# Shaping a nanobody interface with holo-[acyl-carrier-protein] synthase

The target is holo-[acyl-carrier-protein] synthase from Solidesulfovibrio magneticus: MIRGLGIDVVELDRIEAALIRFGDRFLARILTPAERAALPPIPLTRTAGLFAAKEAAAKALGTGFAQGVAFHTLEILSDAAGRPALTLHGPALARAEALGATSWHVSISHSRDTAAAVVVLEG

The starting binder is a 116-residue nanobody: QLQLVESGGGLVQAGGSLRLSCTASGSTAISGWFRQGPGKEREFVAVIFLKTGSTYYVDSVKGRFTISRDNAKNTLYLQMNSLKSEDTAVYYCAAQEYYDSDDTYWGKGTRVTVSS

Backbone model:
């Protein structure tokens, strides 16, 4: 049974502007240390996908970035096949469990100007 | 496959200037400069975004270095002024062809040595 569903679309220009304005502080604010360590040297496209995925996850949880759900509680790293895998930490995990979710899935796609992500919680 | 060729490196005294160039074999959506000092990891220096012309620099070079492009020549520049000994490094050009890919292409590097 689906316990949560979220989708987000982000303009790459928005992420570009954040990188120009805040640089490394922006990356540190939205990404975990492990996500930052895995970034390519030019991080724009990957960061946009991760940003969209975290927004989608927060929507799927039904909280947005509230009630302890924050960017660092939503971690997306690549599995062995190179596919994004979502790990929920602390308050985000607790919220997913309260919804009756036992597993969660993320998919990320890019176009020339945008990044999009979908998150499904099931249980 | 995108190819990048740097030039313009050399020996310069502290306080001096150098201009680095990087010619690309094709179009780039994002391009920039990285450097690797002796015994150090490669670090970010500057980037320019083709679509907006926006630029971003590491704090240690702000006000001293200027990144720019000549789009007609597919050439990226780094004007380095007020050089310091800590700027001594191999400077690498890097680029991505497309905004929707994180594949990064690298040049072979050009050495900059700043003497005191």

The site combines helices and loops of the target. One helix presents acidic D13 and E16 beside nonpolar L12, L19 and I20. A largely hydrophobic stretch from P40 to L44 leads into T45 and R46, and a polar loop carries S111, R112 and D113. Numbering is sequential along each chain and follows no antibody scheme.

All structures and outcomes here are predictions from a structural model, unverified by experiment. Each design makes one or two swaps in the parent, the best binder so far, and is compared with it.

## The polar loop and the helix face

Design 1 makes the swap D100N, where the binder's aspartate rests against target H110 and S111. The change is predicted to be deleterious. The model cannot place this variant reliably, so no new contacts are available to explain the result.

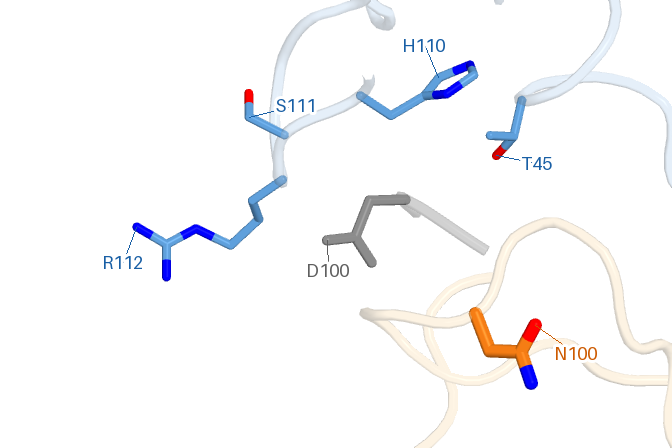
D100N laid onto the parent's pose near target H110, S111 and R112, with the old side chain in gray, the new one in orange and target residues in blue. These views use one predicted model apiece and draw its polar contacts as dashes; only those that persist from model to model count as bonds in the text.

Design 2 tries F49Y on a ring that lies against target E16, I20 and L44. The modelled interaction gets much stronger, and this design becomes the parent. Tyrosine keeps the same partners, while binder Q96 moves its hydrogen bond from the backbone of target I42 to T45, and both Q96 and binder F34 leave I42. The hydroxyl may suit the border between charged and nonpolar surface, though it shows no hydrogen bond of its own.

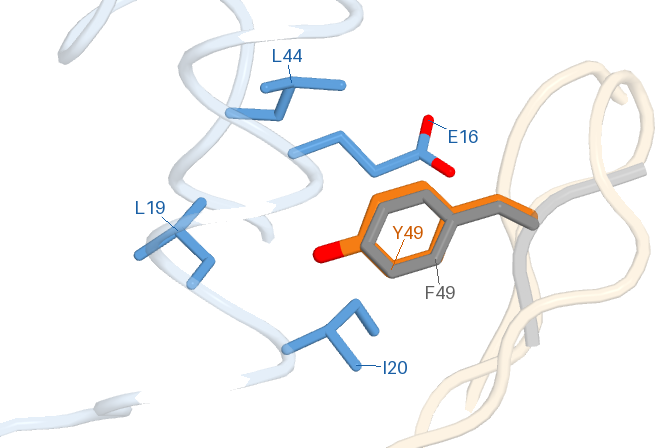
F49Y beside target E16, L19, I20 and L44.

Design 3 pairs Y49M with Y56R. Binder Y49 covers target E16, I20 and L44, and binder Y56 touches target I20 and G23. The pair scores below the parent. R56 meets target L19 and I20, but M49 and binder S54 both lose I20. Poorer coverage of this helix may be the cost, though neither swap is tested alone.

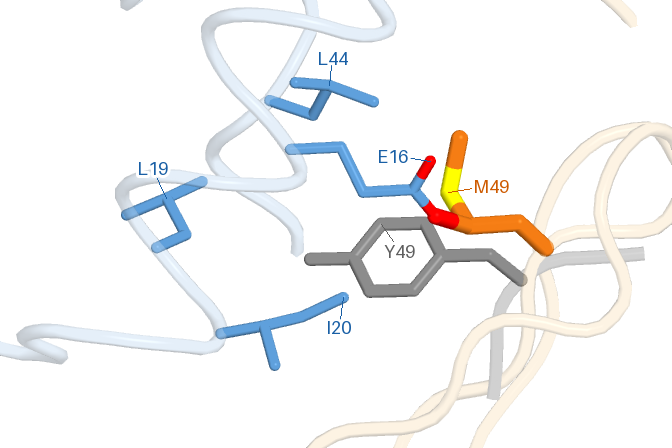
Y49M beside target E16, L19, I20 and L44.

## The hydrophobic stretch and its neighbours

In design 4, Q96N shortens the glutamine that hydrogen-bonds to target T45. This is predicted to be beneficial, and N96 is carried forward with Y49. The asparagine settles against target I42, binder Y99 gains packing and a hydrogen bond with target E16, and binder D100 shifts from target H110 toward R112. The shorter amide plausibly lets the binder loop bearing these residues sit better.

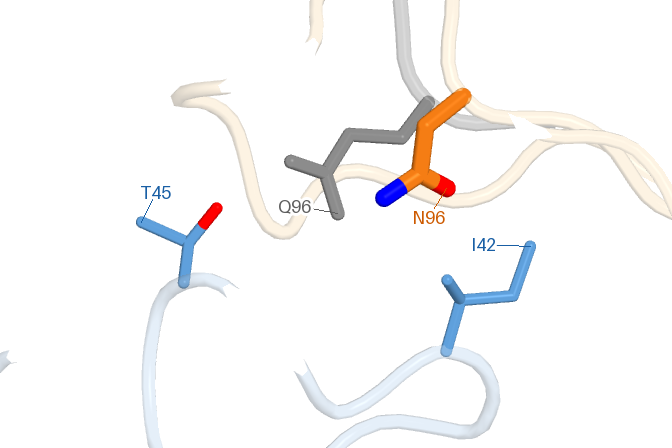
Q96N with target I42 and T45.

Design 5 combines Y49N and Y56L, replacing the rings that together cover target E16, I20, G23 and L44. It is expected to be a much weaker binder. No dependable pose emerges, perhaps because the smaller side chains leave too much of the helix uncovered.

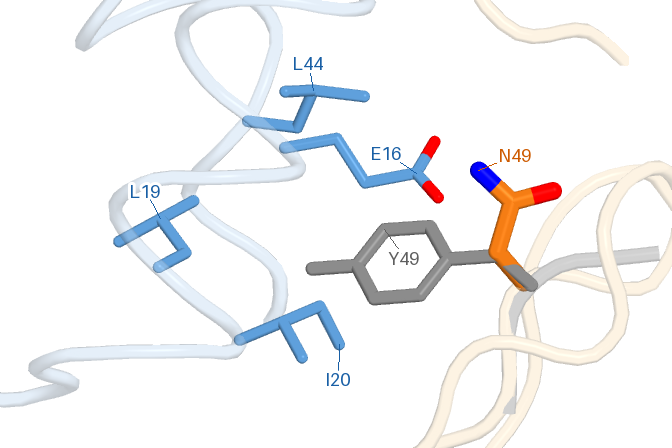
Y49N laid onto the parent's pose near target E16, L19, I20 and L44.

Design 6 applies D100N to the current parent, whose aspartate lies against target S111 and R112. This time the swap is predicted to be neutral, and it is not kept. N100 retains both neighbours and adds a hydrogen bond to the backbone of target S111. The contrast with design 1 suggests that a swap's effect depends on the surrounding sequence.

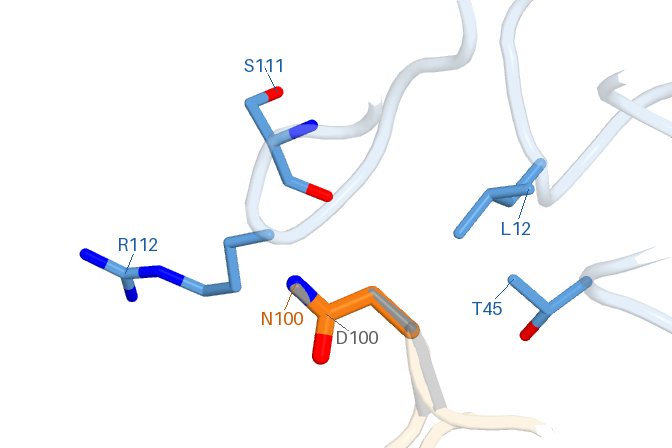
D100N among target L12, T45, S111 and R112.

Design 7 introduces S101T at a serine whose backbone hydrogen-bonds to target T45. The modelled interaction gets weaker. Threonine only grazes T45, without that bond, and binder Y99 loses its packing against target E16. The extra methyl group may nudge the backbone out of position.

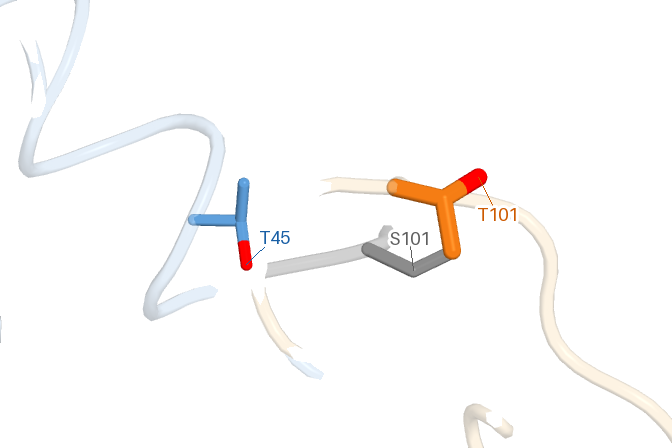
S101T next to target T45.

Design 8 joins Y49M to S101Y, changing the ring over target E16, I20 and L44 and the serine bonded to target T45. It scores far below the parent, and its placement is uncertain. Lost ring packing and added bulk in the loop could both contribute.

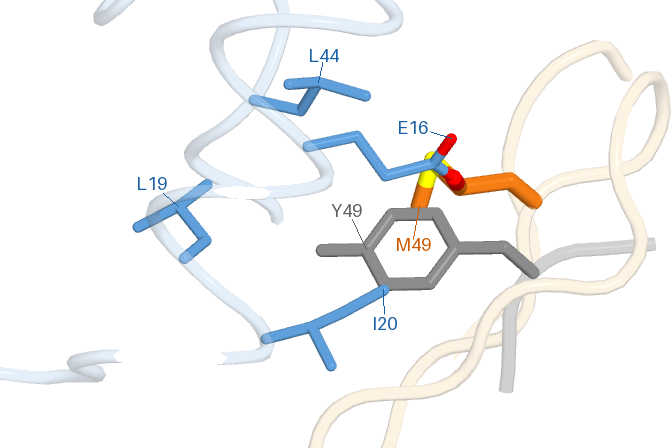
Y49M with target E16, L19, I20 and L44.

In design 9, I30M replaces an isoleucine nestled against target I42 and L44. The variant is expected to be a weaker binder. Methionine reaches the same residues, but binder Y99 loses target E16, and binder D100 slips from target R112 to H110. A branched, less flexible side chain may hold the nanobody in a better orientation.

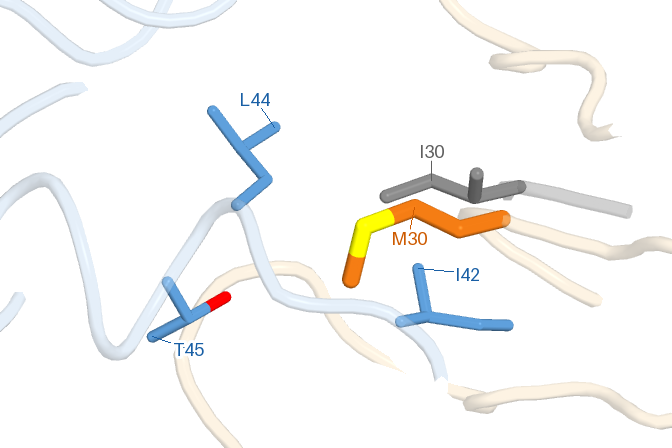
I30M beside target I42, L44 and T45.

## The acidic patch and the flanking loops

Design 10 makes Y99R and T104V. Binder Y99 touches target L12, E16 and L44, hydrogen-bonds to D13 and E16, and bonds through its backbone to T45. Binder T104 rests on target P41. Together the swaps are predicted to be deleterious. R99 forms salt bridges with target D13, E16 and D113, and V104 adds target I42, but binder S101 loses its bond to target T45. The new charge pairs may not repay that loss and the cost of shedding water.

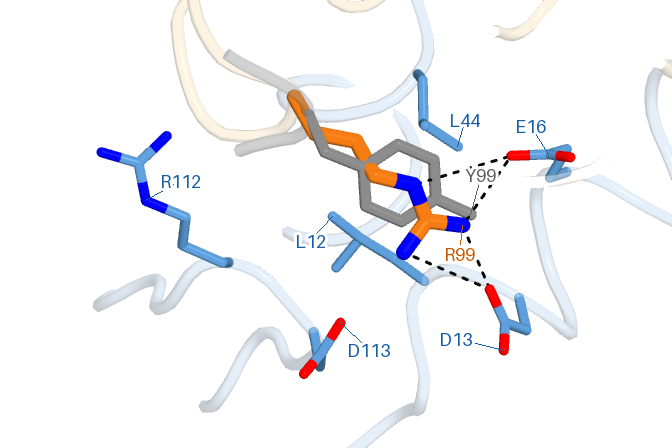
Y99R among target L12, D13, E16, L44, R112 and D113.

Design 11 tests D100L at the aspartate adjoining target S111 and R112. The modelled interaction gets much weaker, and the pose is no longer trustworthy. A purely nonpolar side chain is probably a poor match for this polar loop.

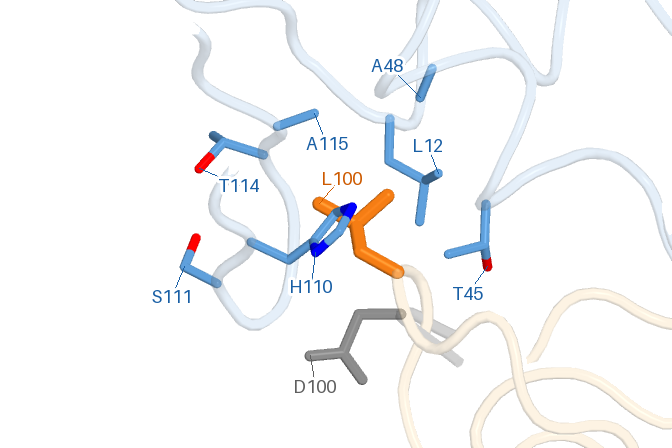
D100L with nearby target residues including L12, T45, H110 and S111.

In design 12, S101Q lengthens the residue whose backbone bonds to target T45. The result scores far below the parent, with no reliable binding arrangement. Taken with S101T, this suggests that the position has little tolerance for anything larger than serine.

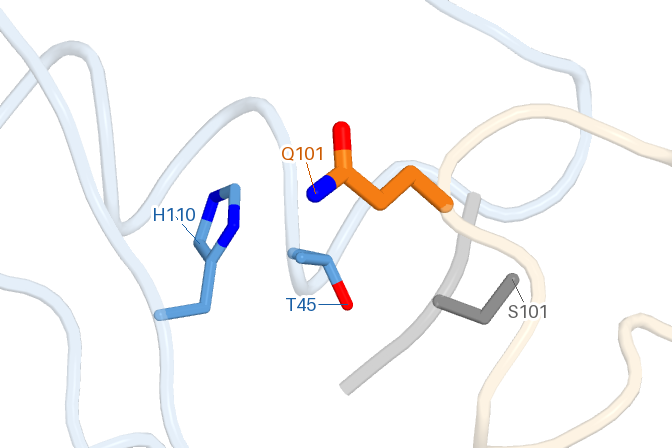
S101Q laid onto the parent's pose near target T45 and H110.

## Across the helix face and the binder's long loop

Design 13 makes Y49F, removing the hydroxyl from the ring against target E16, I20 and L44. The swap is predicted to be strongly deleterious. Phenylalanine touches the same residues, and binder S54 even gains a hydrogen bond to target E16. As in design 2, the hydroxyl appears important for reasons the contacts do not reveal.

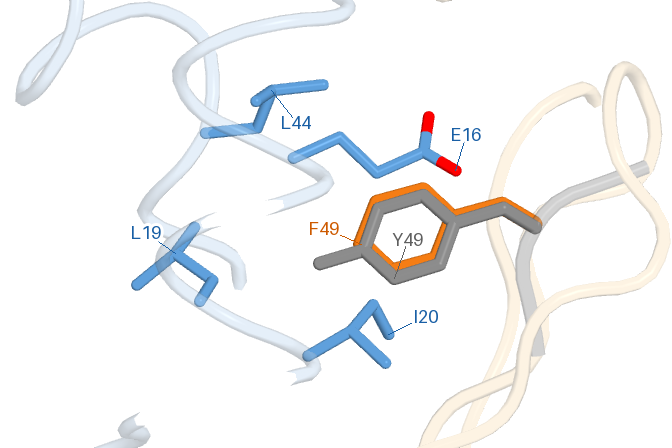
Y49F beside target E16, L19, I20 and L44.

Design 14 combines E97K, at a residue with no lasting target contact, and D100N, next to target S111 and R112. It is expected to be a stronger binder, and both swaps pass into the parent. N100 again bonds to the backbone of target S111, while K97 finds no steady partner. Because D100N alone is neutral on the same parent, the gain appears to need E97K, either by itself or together with N100. Longer-range attraction to the acidic patch is one possibility, but no contact explains it.

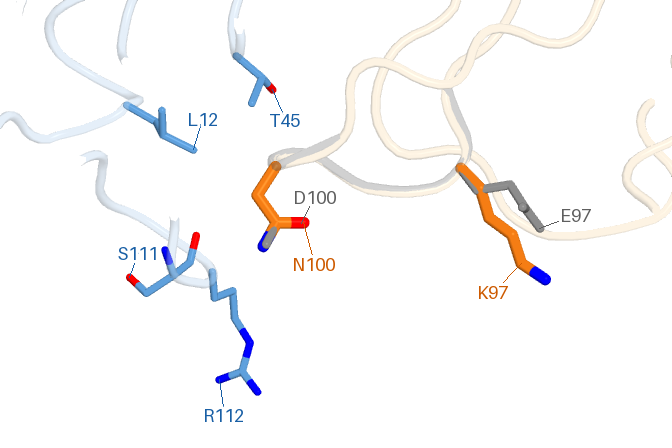
D100N and E97K with target L12, T45, S111 and R112.

Design 15 brings in Y56T and S101L, replacing the ring on target I20 and G23 and the serine bonded to target T45. The modelled interaction gets far weaker. T56 only brushes target L19 and I20. L101 lies against target I42, P43 and T45 but lacks the backbone bond, and binder D102 loses its packing and its hydrogen bond to the backbone of target R46. The added nonpolar contact seemingly cannot offset these losses.

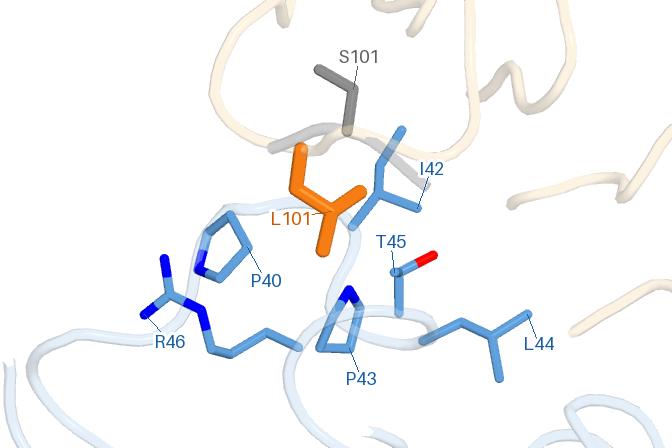
S101L near target P40 through R46, with the parent laid onto the new pose.

Design 16 tries Y99W. The tyrosine touches target L12 and L44, hydrogen-bonds to E16 and bonds through its backbone to T45. This variant scores below the parent. Tryptophan keeps the packing and the backbone bond, but lies against E16 without bonding to it. Although binder S54 picks up a bond to target E16, tyrosine's hydroxyl seems better suited to the acidic patch.

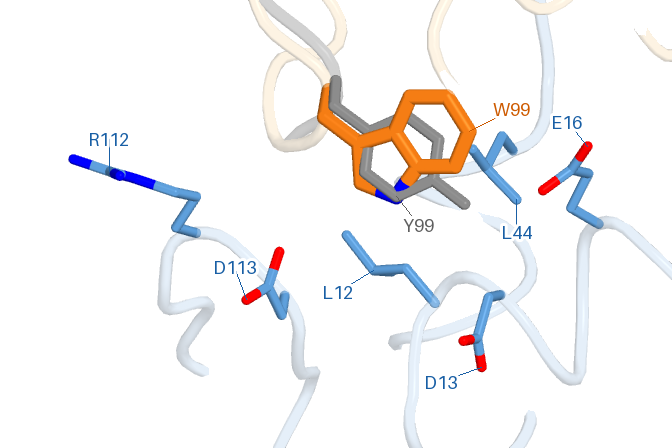
Y99W among target L12, D13, E16, L44, R112 and D113.

Design 17 couples Y49R, at the ring over target E16, I20 and L44, with A95F, at an alanine that scarcely reaches target I42. It is expected to be a far weaker binder, and the model finds no convincing placement. Losing the tyrosine, crowding position 95 or both could be responsible.

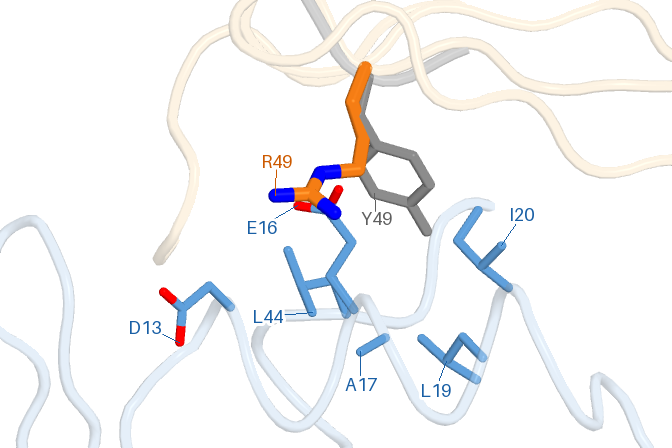
Y49R laid onto the parent's pose near target D13, E16, I20 and L44.

## The whole interface

Design 14 is the best overall. It carries F49Y, Q96N, E97K and D100N, scores far above the starting nanobody and has a confidently predicted interface.

Its sequence is: QLQLVESGGGLVQAGGSLRLSCTASGSTAISGWFRQGPGKEREFVAVIYLKTGSTYYVDSVKGRFTISRDNAKNTLYLQMNSLKSEDTAVYYCAANKYYNSDDTYWGKGTRVTVSS

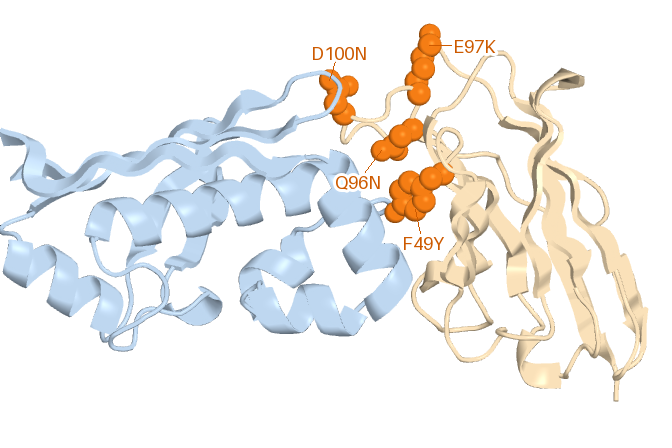
The final complex, with the target in pale blue, the binder in pale orange and the side chains from F49Y, Q96N, E97K and D100N as orange spheres.

On the target's helix face, the predictions favor tyrosines. Binder Y49, over target E16, I20 and L44, is the clearest preference, and binder Y99 combines packing against target L12 and L44 with a hydrogen bond to E16. Around them, binder S54 and Y56 cover target I20, binder T52 bonds to target E16, and binder K51 pairs with target D113.

Along the hydrophobic stretch, the model prefers branched I30 and short N96 in the binder, both against target I42. Binder F34, T104 and W106 surround target P41, and binder D102 forms a salt bridge with target R46. In the binder's long loop, the favored pattern is a small serine at 101, whose backbone bonds to target T45, and a polar residue at 100, with N100 and K97 the best pairing tried.

The predictions argue against removing the tyrosine at binder position 49 or 99, enlarging position 101, or placing a hydrophobic side chain at 100. Keeping binder Y56 is prudent, although it is only ever changed alongside another residue. Extra salt bridges or nonpolar contacts are not favored when they come at the expense of the backbone bond from binder S101 to target T45.